Scientist: This site poses a mixed chemical problem. The target is a winged helix-turn-helix domain-containing protein from a Planctomycetaceae bacterium. Its helices offer a greasy strip, A14, I18, L22, A23 and L52, but acidic E26 and E29 sit at one end, and a loop with polar N47 and proline P49 runs alongside. A binder has to bury hydrophobic groups while satisfying charge and polarity at the edges. Here are the two chains, the binder being a nanobody.

Target: MSHEPEDTPPESPAGHHISIGLAAGEIWEYLKEHGPATQTRLTRELNLPRDLVLQGIGWLAREEKLVFREVRRSRLIELA

Starting binder: EVQLVESGGGLVQAGGSLRLSCVASGITVKIYMMAWYRQPPGNERDWVATISRFASSEADSVKGRFTVSRDNAKNTLYLQMNSLEPEDTATYYCWDFKNQIWGQGTLVTVSS

Computed backbone of the complex, before any changes:
């Protein structure tokens, strides 16, 4: 047991990119089922780390699958 | 306090199969996204597989041979390992994305 793991996963490009892509899928499915949501609501409802949710949002945005709307004092994220 | 415990490792001949388990305890919320990593002797920890609620993915080196799955009722993550090769020899760890914790690991040794 002398080789205990670090606090974060090893830096593997494939593993890191896969995690972001899978988180993007979780976000996509949530938005499809529940409609527009804020980043804060996505983080809470998906039970994922905030950073990973933000990375997943970026992934979907890069793929042009999101629309961002400013409503009152909030930014709503929804499927395009 | 959330803890992850891997089991199912052991010695197996090349071509054989093993099924690893990772049991999560101390959970107060559902864990939706988990992963398997492995650390070969003398090497860095490598990504093996990740599963979410809606999809999973495995590393190219194990694709078609390893399958990640989960049993939400038992809070258990699985790794089915088939057609094992000596290069699969490693300590296998599970990872929980929500709580950002590792298990203690389970050793798999594949002999030729």
């Amino acid at each position: 047991m002398s080789h205990e793991p670090e606090d974060t996963p090893p830096e593997s490009p494939a593993g890191h990119h896969i995690s972001i892509g899978l988180a993007a899928g979780e976000i996509w499915e949530y938005l499809k089922e529940h409609g527009p949501a804020t980043q804060t609501r996505l983080t809470r409802e998906l039970n994922l780390p905030r950073d990973l949710v933000l990375q997943g949002i970026g992934w979907l945005a890069r793929e042009e699958k999101l629309v961002f709307r400013e409503v009152r004092r909030s930014r709503l994220i929804e499927l395009a | 306090e959330v803890q992850l415990v891997e089991s199912g490792g052991g010695l197996v001949q090349a071509g054989g199969s093993l099924r690893l388990s990772c049991v999560a305890s101390g959970i107060t919320v559902k864990i939706y996204m988990m992963a398997w990593y492995r650390q070969p002797p003398g090497n860095e920890r490598d990504w093996v597989a990740t599963i979410s609620r809606f999809a999973s993915s495995e590393a190219d080196s194990v694709k078609g041979r390893f399958t990640v799955s989960r049993d939400n009722a038992k809070n258990t993550l699985y790794l089915q390992m088939n057609s094992l090769e000596p290069e699969d020899t490693a300590t296998y760890y599970c990872w929980d994305f929500k709580n950002q914790i590792w298990g203690q690991g389970t050793l798999v040794t594949v002999s030729s």

Colleague: Both are numbered sequentially along the chain, not by an antibody scheme. Structures and binding effects alike are computational predictions here; nothing is measured. In the starting model, the binder's M33 reaches the target's S19, L22, L48 and L52, W47 covers A14, G15 and I18, and F97 lies against S19 and L52. CDR2 faces E26, with S52, R53 and F54 all touching it. This design is the first incumbent.

Scientist: Take S56R first. S56 is in CDR2 and comes only marginally near the target's L22. True or false: the mutant is predicted to bind less tightly than the incumbent.

Colleague: False; predicted binding is roughly equal, and the incumbent stays. R56 has the same marginal contact with L22. Its positive charge finds no acidic partner in the model, which probably explains why so large a change matters so little.

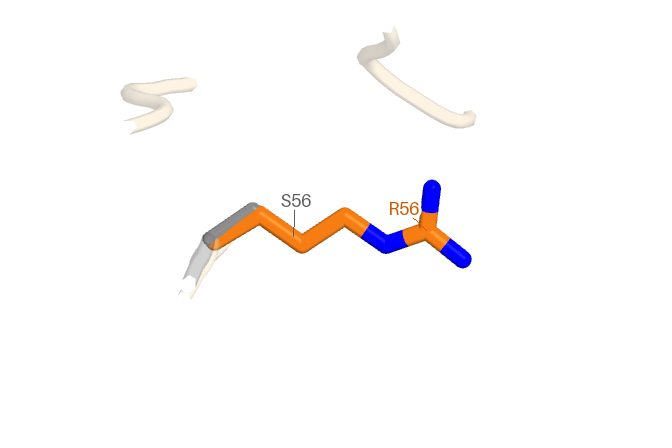
Close-up of S56R, old side chain in gray and new one in orange; no target residue, which would be blue, is close enough to be drawn. The close-ups each come from a single predicted structure, whose polar contacts are dashed; the text goes by what most predictions agree on, which may be fewer bonds.

Scientist: Same position, S56T, again starting from that slight approach to L22. Would you keep the mutant or drop it, going by the predictions?

Colleague: Either way; predicted binding doesn't shift, so the incumbent stands. T56 makes no lasting contact with the target, and elsewhere Y32 loses its contacts with L46 and N47. The substitution adds only a methyl group at the rim, so a small effect seems reasonable.

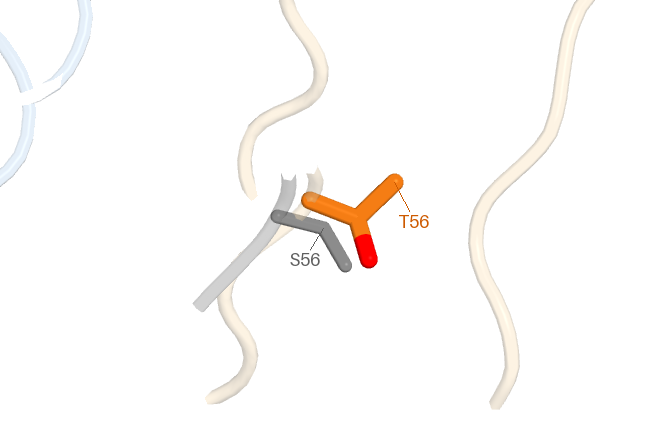
Close-up of S56T; no target residue is close enough to be drawn.

Scientist: Now a double mutant, S52I with F97H. S52, in CDR2, hydrogen-bonds to the target's E26 and lies against it. F97, in CDR3, covers S19 and L52. Up, down or flat: predicted binding after both?

Colleague: Down, by a large margin, and the incumbent stays. The model doesn't settle on a trustworthy arrangement, so there are no new contacts to interpret. Isoleucine can't hydrogen-bond to E26 through its side chain, and histidine is more polar than phenylalanine. Either could hurt, but the pair doesn't tell us which does.

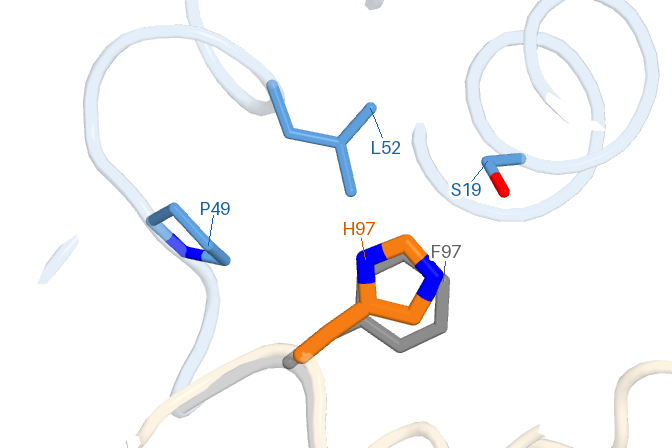
Close-up of F97H, with target residues S19, P49 and L52.

Scientist: Next, S57E with K98L. S57, in CDR2, rests on the target's I18, and K98, in CDR3, lies along N47. Relative to the incumbent, is this mutant predicted to be a tighter or a looser binder?

Colleague: Neither; predicted affinity matches the incumbent, which we retain. E57 still touches I18, and L98 touches L48 as well as N47, while Y32 again loses L46 and N47. Leucine's extra hydrophobic contact may offset losses elsewhere, though the pair can't prove it.

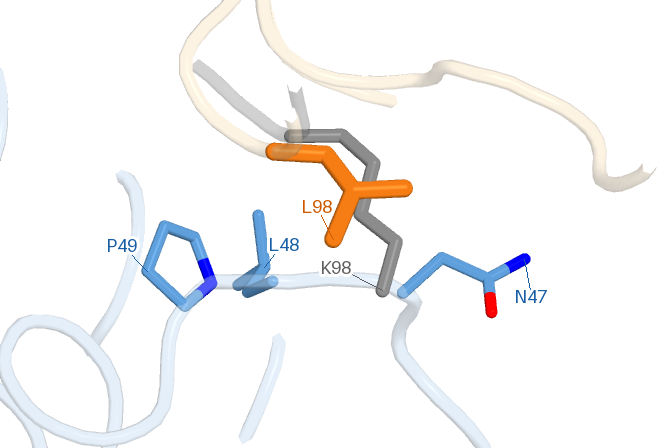
Close-up of K98L, with target residues N47, L48 and P49.

Scientist: Then A55G with S57G, both in CDR2. A55 sits at the margin of L22, and S57 rests on I18. Up, down or flat: how do these substitutions affect predicted binding?

Colleague: Up. Both glycines are carried forward in a new incumbent. The contacts don't explain the gain: G55 stays at the margin of L22, G57 has only a slight touch on I18, and S52 loses its hydrogen bond to E26. Perhaps the smaller residues let the loop fit more easily, but that's inference, and the two changes aren't separated.

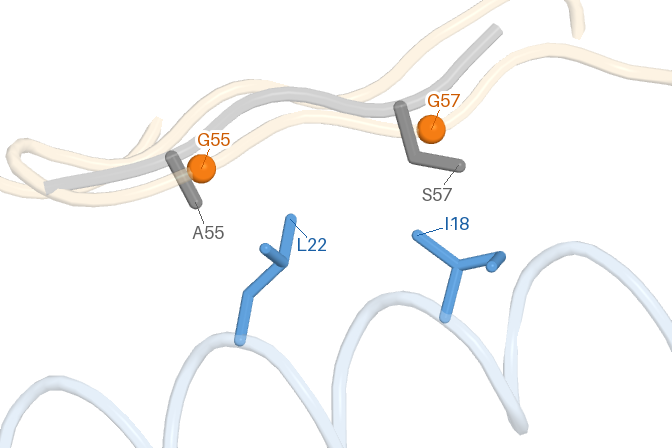
Close-up of S57G and A55G, with target residues I18 and L22.

Scientist: On that new background, E58Y. E58 is in CDR2 and has no lasting contact with the target. True or false: the mutant is predicted to bind less tightly than the incumbent.

Colleague: False; predicted binding is roughly equal, and the incumbent is unchanged. Y58 makes no lasting contact either. The position appears to lie outside the working interface, so even a swap from acid to aromatic has little to act on.

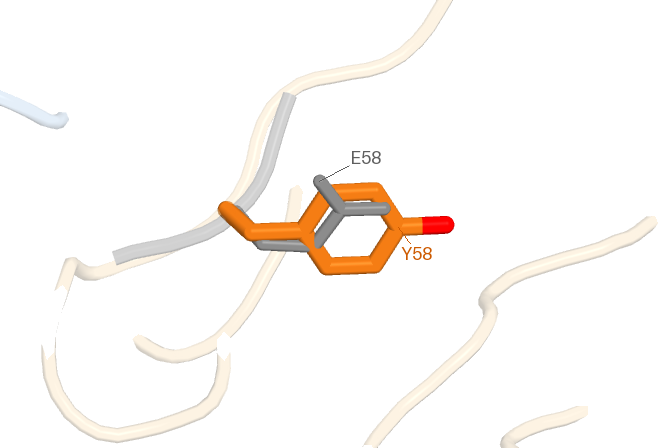
Close-up of E58Y; no target residue is close enough to be drawn.

Scientist: Next comes Y32S with S56T. In this incumbent, Y32 of CDR1 lies against the target's E26 and L46, while S56 is still at the margin of L22. Would you keep the mutant or drop it on predicted binding?

Colleague: Keep it; predicted binding improves, and both substitutions go forward. S32 hydrogen-bonds to N47, I31 now rests on N47, S52 regains its hydrogen bond to E26, and F54 reaches L22. Against that, Y37 leaves P10 and R53's backbone loses its hydrogen bond to E26. A small polar residue plausibly suits N47. S56T alone is flat in the starting background, which points towards Y32S without proving it.

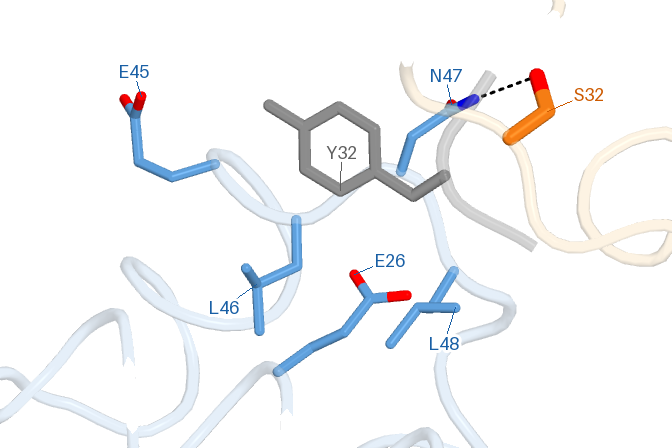
Close-up of Y32S, with target residues E26, E45, L46, N47 and L48.

Scientist: S32H with R53H, then. S32 holds that hydrogen bond to N47, and R53, in CDR2, forms a salt bridge with E26. Up, down or flat: predicted binding after the pair?

Colleague: Down, so the incumbent stays. H32 touches N47 but no longer hydrogen-bonds to it. H53 hydrogen-bonds to both E26 and E29, yet the salt bridge is gone, and I31 and F54 lose their contacts with N47 and L22. Histidine is usually a weaker source of positive charge than arginine, a possible cost beside these acids. The two changes remain entangled.

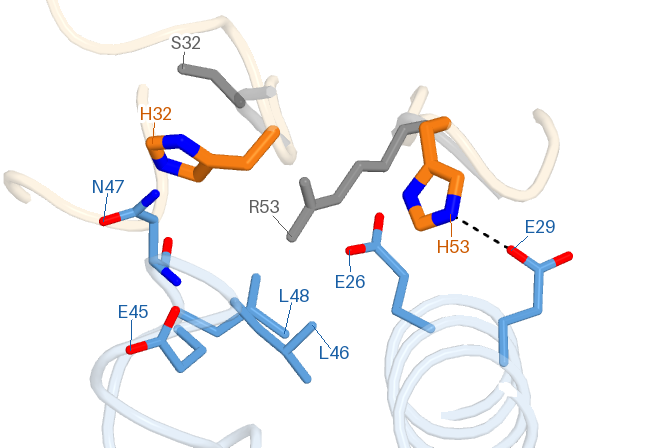
Close-up of R53H and S32H, with target residues E26, E29, E45, L46, N47 and L48.

Scientist: What about M33V with N99R? M33, in CDR1, is buried against the target's L22, A23, L48 and L52. N99, in CDR3, has no lasting contact. Is this mutant predicted to be a tighter or a looser binder than the incumbent?

Colleague: Looser, and far so; the incumbent holds. There's no reliable placement from which to read contacts. Valine is shorter than methionine and may fill the greasy pocket less well, but N99R comes along with it, so the blame can't be assigned.

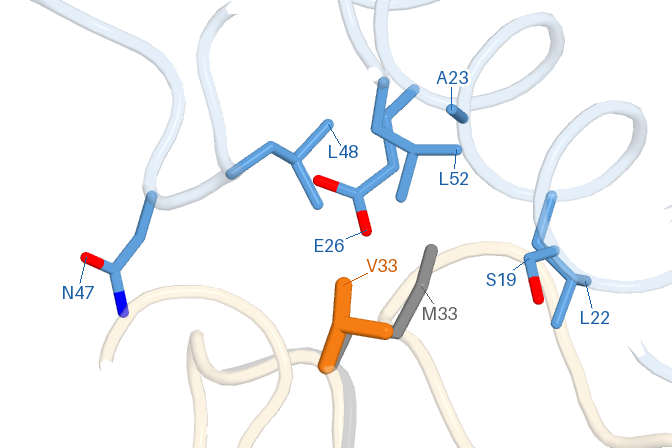
Close-up of M33V, the variant laid onto the earlier design's pose, with target residues S19, L22, A23, E26, N47, L48 and L52.

Scientist: Now S32Y by itself, replacing the serine that hydrogen-bonds to N47. Up, down or flat: how does it affect predicted binding?

Colleague: Down. The incumbent keeps S32. Y32 has only marginal contact with E26, L46 and N47. I31 loses N47, M33 loses A23, and K98 loses a hydrogen bond to the backbone of L48, although R53's backbone regains one to E26. Because T56 stays put, this isolates position 32: serine is predicted to be better than tyrosine here. Tyrosine's bulk may be what disturbs the neighbouring contacts.

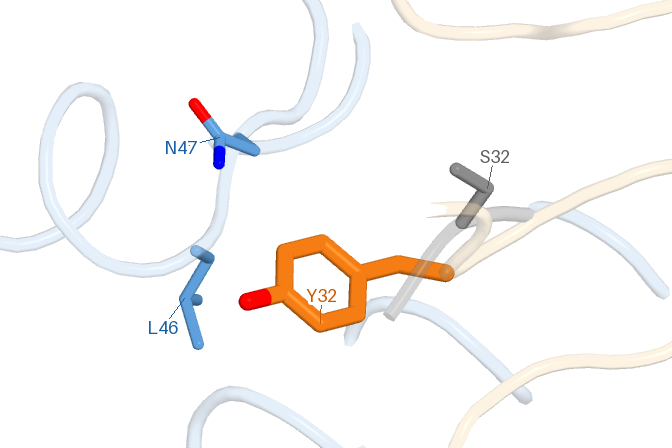
Close-up of S32Y, with target residues L46 and N47.

Scientist: Two CDR2 substitutions come next, T50Y and F54P. T50 rests on the target's L22, and F54 spans L22, G25 and E29. True or false: the mutant is predicted to bind less tightly than the incumbent.

Colleague: True; it's predicted to bind much less tightly, and the incumbent stays. Again the model gives no dependable arrangement, hence no contacts to compare. Proline lacks phenylalanine's broad aromatic surface, a likely cost, but T50Y may contribute too.

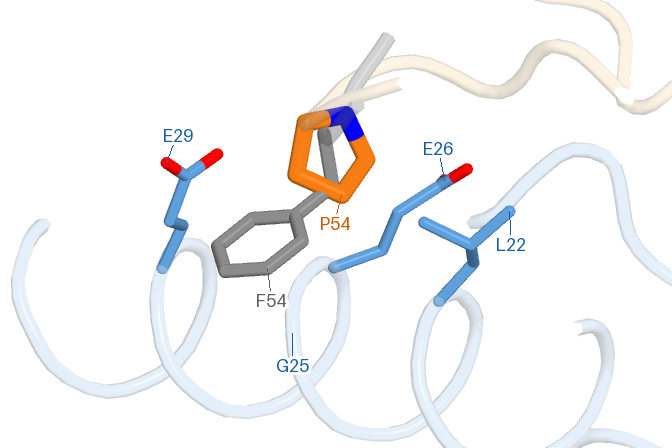
Close-up of F54P, the variant laid onto the earlier design's pose, with target residues L22, G25, E26 and E29.

Scientist: Then F97Y, a single change in CDR3. F97 now lies against the target's S19 and P49. Would you keep the mutant or drop it, as predicted?

Colleague: Either way; predicted binding doesn't shift, and the incumbent retains F97. Y97 touches the same S19 and P49. The aromatic ring seems to be what counts, with the added hydroxyl making little difference.

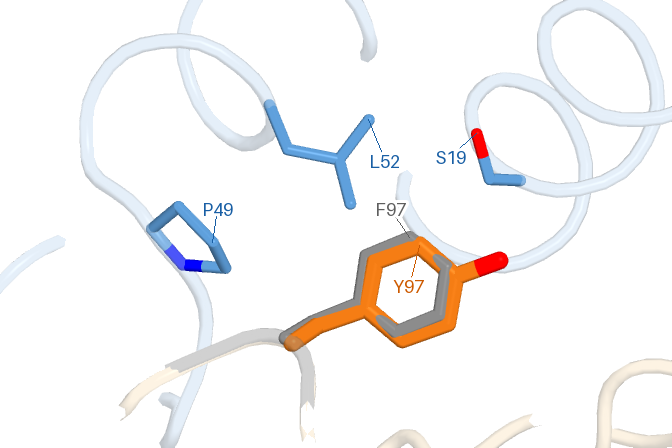
Close-up of F97Y, with target residues S19, P49 and L52.

Scientist: S52R puts a positive charge near two acids. The serine touches L22 and hydrogen-bonds to E26. Up, down or flat: predicted binding after S52R?

Colleague: Down, by a large margin; the incumbent stays. R52 does form salt bridges with E26 and E29, but the whole binding pose shifts. I31 and S32 lose N47, and M33 loses A23. The likely lesson is size: arginine's bulk may cost more than its charge earns.

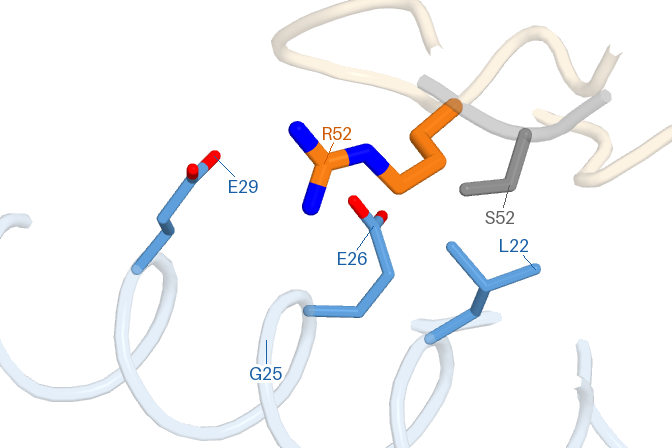
Close-up of S52R, with target residues L22, G25, E26 and E29.

Scientist: T50W with K98T, next. T50 rests on L22. K98 lies along the target's N47 and L48 and hydrogen-bonds to the backbone of L48. Is the mutant predicted to be tighter or looser than the incumbent?

Colleague: Looser, by a wide margin, so nothing changes in the incumbent. W50 still meets L22, while T98 touches N47 and hydrogen-bonds to its backbone. Yet the pose shifts, I31 and S32 lose N47, and M33 trades A23 for E26. Tryptophan's size could be forcing the move, but the shorter residue at 98 may matter as well.

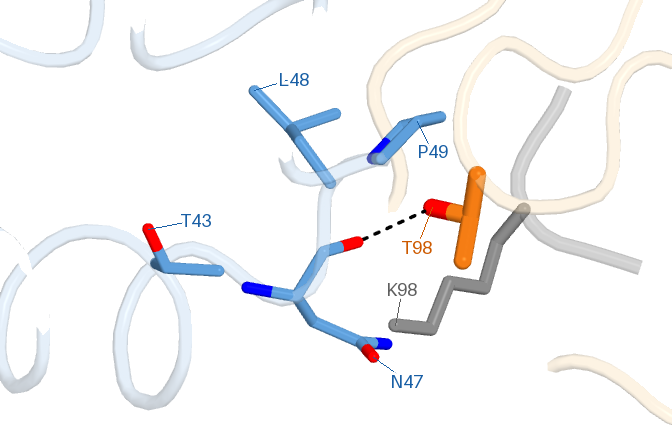
Close-up of K98T, with target residues T43, N47, L48 and P49.

Scientist: S32Y returns, this time with F54P. S32 hydrogen-bonds to N47, and F54 covers L22, G25 and E29. Up, down or flat: how does the pair affect predicted binding?

Colleague: Down, and heavily; the incumbent survives. Y32 rests on N47, and P54 touches G25, E26 and E29 but not L22. S52 loses its hydrogen bond to E26. S32Y alone is predicted to be worse, but not this much worse, so F54P appears to add harm, plausibly through the lost aromatic surface.

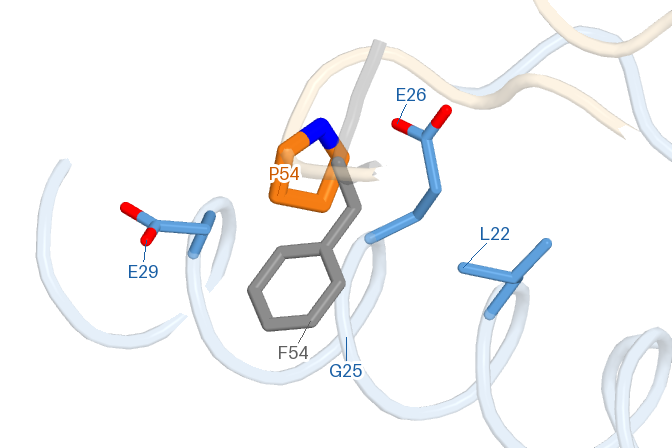
Close-up of F54P, with target residues L22, G25, E26 and E29.

Scientist: Consider S32R with G55A, which restores the starting alanine at 55. S32 hydrogen-bonds to N47, and G55 sits at the margin of L22. True or false: the mutant is predicted to bind less tightly than the incumbent.

Colleague: True; the predicted loss is large, and the incumbent stays. R32 touches N47 without the hydrogen bond, A55 is as marginal as the glycine, and I31 and S52 lose their contacts with N47 and L22. A long, charged side chain looks ill suited to the place of serine, though G55A may share the blame.

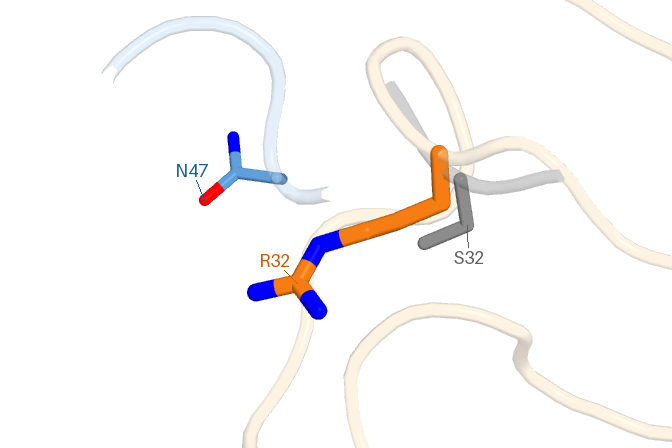
Close-up of S32R, with target residue N47.

Scientist: Now G57F with K98E. G57 has a slight touch on the target's I18, and K98 lies on N47 and L48, with its hydrogen bond to the backbone of L48. Would you keep or drop this mutant on predicted binding?

Colleague: Drop it; predicted binding suffers badly, and the incumbent remains. F57 lands on L22, while E98 touches only N47 and loses the hydrogen bond to L48. I31 and S32 also lose N47. Phenylalanine's bulk and the reversed charge at 98 are both suspects, and the pair can't separate them.

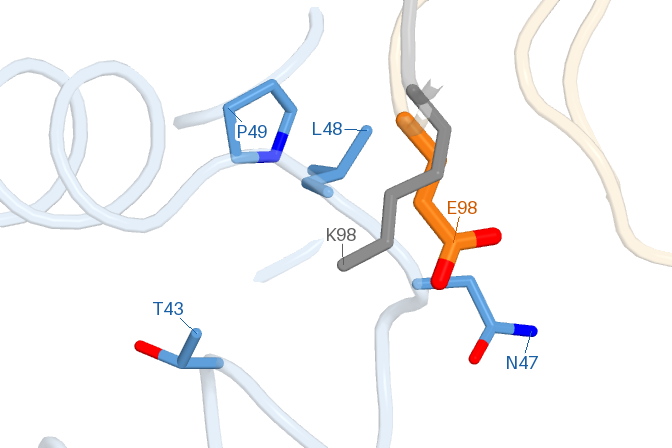
Close-up of K98E, with target residues T43, N47, L48 and P49.

Scientist: I31V with G57N. I31, in CDR1, rests on N47, and G57 only skims I18. Up, down or flat: predicted binding afterwards?

Colleague: Down, again by a large margin, with the incumbent unchanged. V31 has a fainter contact with N47, and N57 moves onto L22. The pose shifts, S32 loses its hydrogen bond to N47, and M33 loses A23. Valine is slightly smaller than isoleucine, which may weaken that contact, but G57N could equally be responsible.

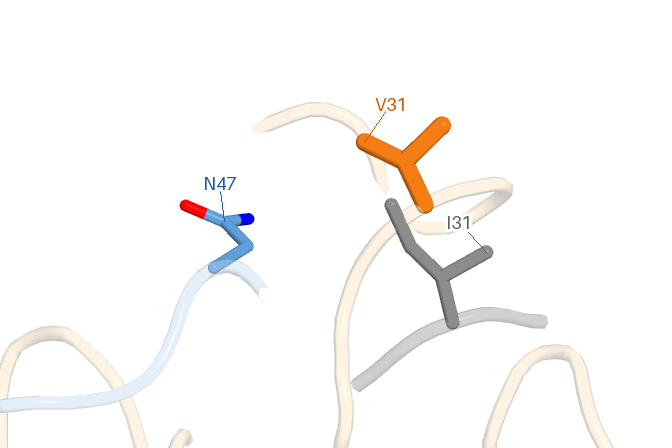
Close-up of I31V, with target residue N47.

Scientist: S52G, alone. The serine touches L22 and hydrogen-bonds to the target's E26, and glycine has no side chain to do either. Is the mutant predicted to be a tighter or a looser binder than the incumbent?

Colleague: Tighter. S52G is carried forward, making a new incumbent. G52 has only slight contact with L22 and E26, but R53's backbone hydrogen-bonds to E26. F54 loses L22 and G25, and W95 loses D7, so contacts alone don't account for the gain. Small size may be what suits position 52, consistent with the poor predictions for isoleucine and arginine.

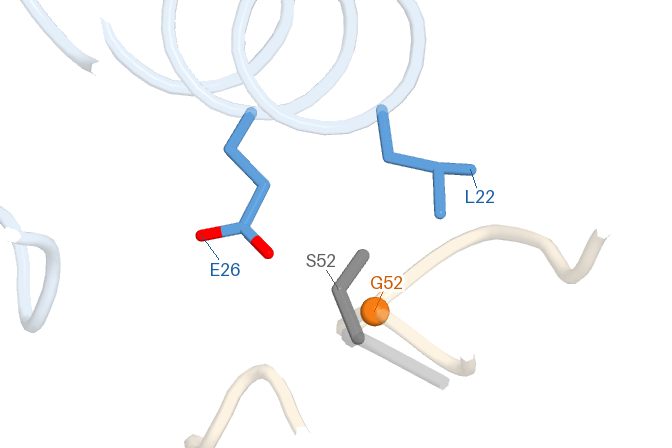
Close-up of S52G, with target residues L22 and E26.

Scientist: Which design is the overall best, then, and what does it carry?

Colleague: This latest incumbent. It combines Y32S, S52G, A55G, S56T and S57G, and is predicted to bind far better than the starting design, with a confidently modelled interface.

Final binder: EVQLVESGGGLVQAGGSLRLSCVASGITVKISMMAWYRQPPGNERDWVATIGRFGTGEADSVKGRFTVSRDNAKNTLYLQMNSLEPEDTATYYCWDFKNQIWGQGTLVTVSS

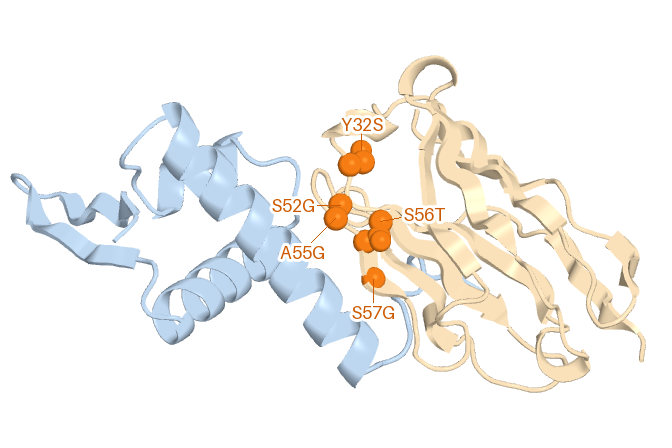
The whole final complex, target in pale blue and binder in pale orange, with the side chains that differ from the start as orange spheres.

Scientist: So what does this target want from a binder?

Colleague: The predictions favor a hydrophobic centre. M33 fills the space among S19, L22, A23, L48 and L52, and W47 covers A14, G15 and I18. W47 is never varied, and M33V is seen only alongside N99R, so both are sensible to keep rather than proven essential. Position 97 favors an aromatic: phenylalanine and tyrosine are predicted equal, while histidine appears only in a failing pair. F54 should stay aromatic, since proline fares badly in both pairs.

Scientist: And the polar edges?

Colleague: Facing N47, position 32 favors a small, polar serine. Tyrosine is predicted to be worse by itself, and histidine and arginine do poorly in pairs. I31 supports the same contact. Near E26, R53 supplies positive charge and a backbone hydrogen bond, and histidine there is unpromising, though tested only with S32H. At 98, lysine reaches N47 and L48. Leucine is tolerated in the starting background, whereas threonine and glutamate appear only in failing pairs.

Scientist: What should a designer avoid?

Colleague: Bulk in the middle of CDR2. Position 52 favors glycine, and even an arginine that pairs with both acids is predicted to be much worse. Threonine at 50 looks safer than tyrosine or tryptophan, and glycine at 57 safer than phenylalanine or asparagine, with the caveat that all four come in pairs. Glycine at 55 is also favored only in combination. Positions 56 and 58 barely register in the predictions, so effort is better spent elsewhere. Above all, a new contact or salt bridge isn't a gain if it disturbs the fit around N47 and the hydrophobic centre.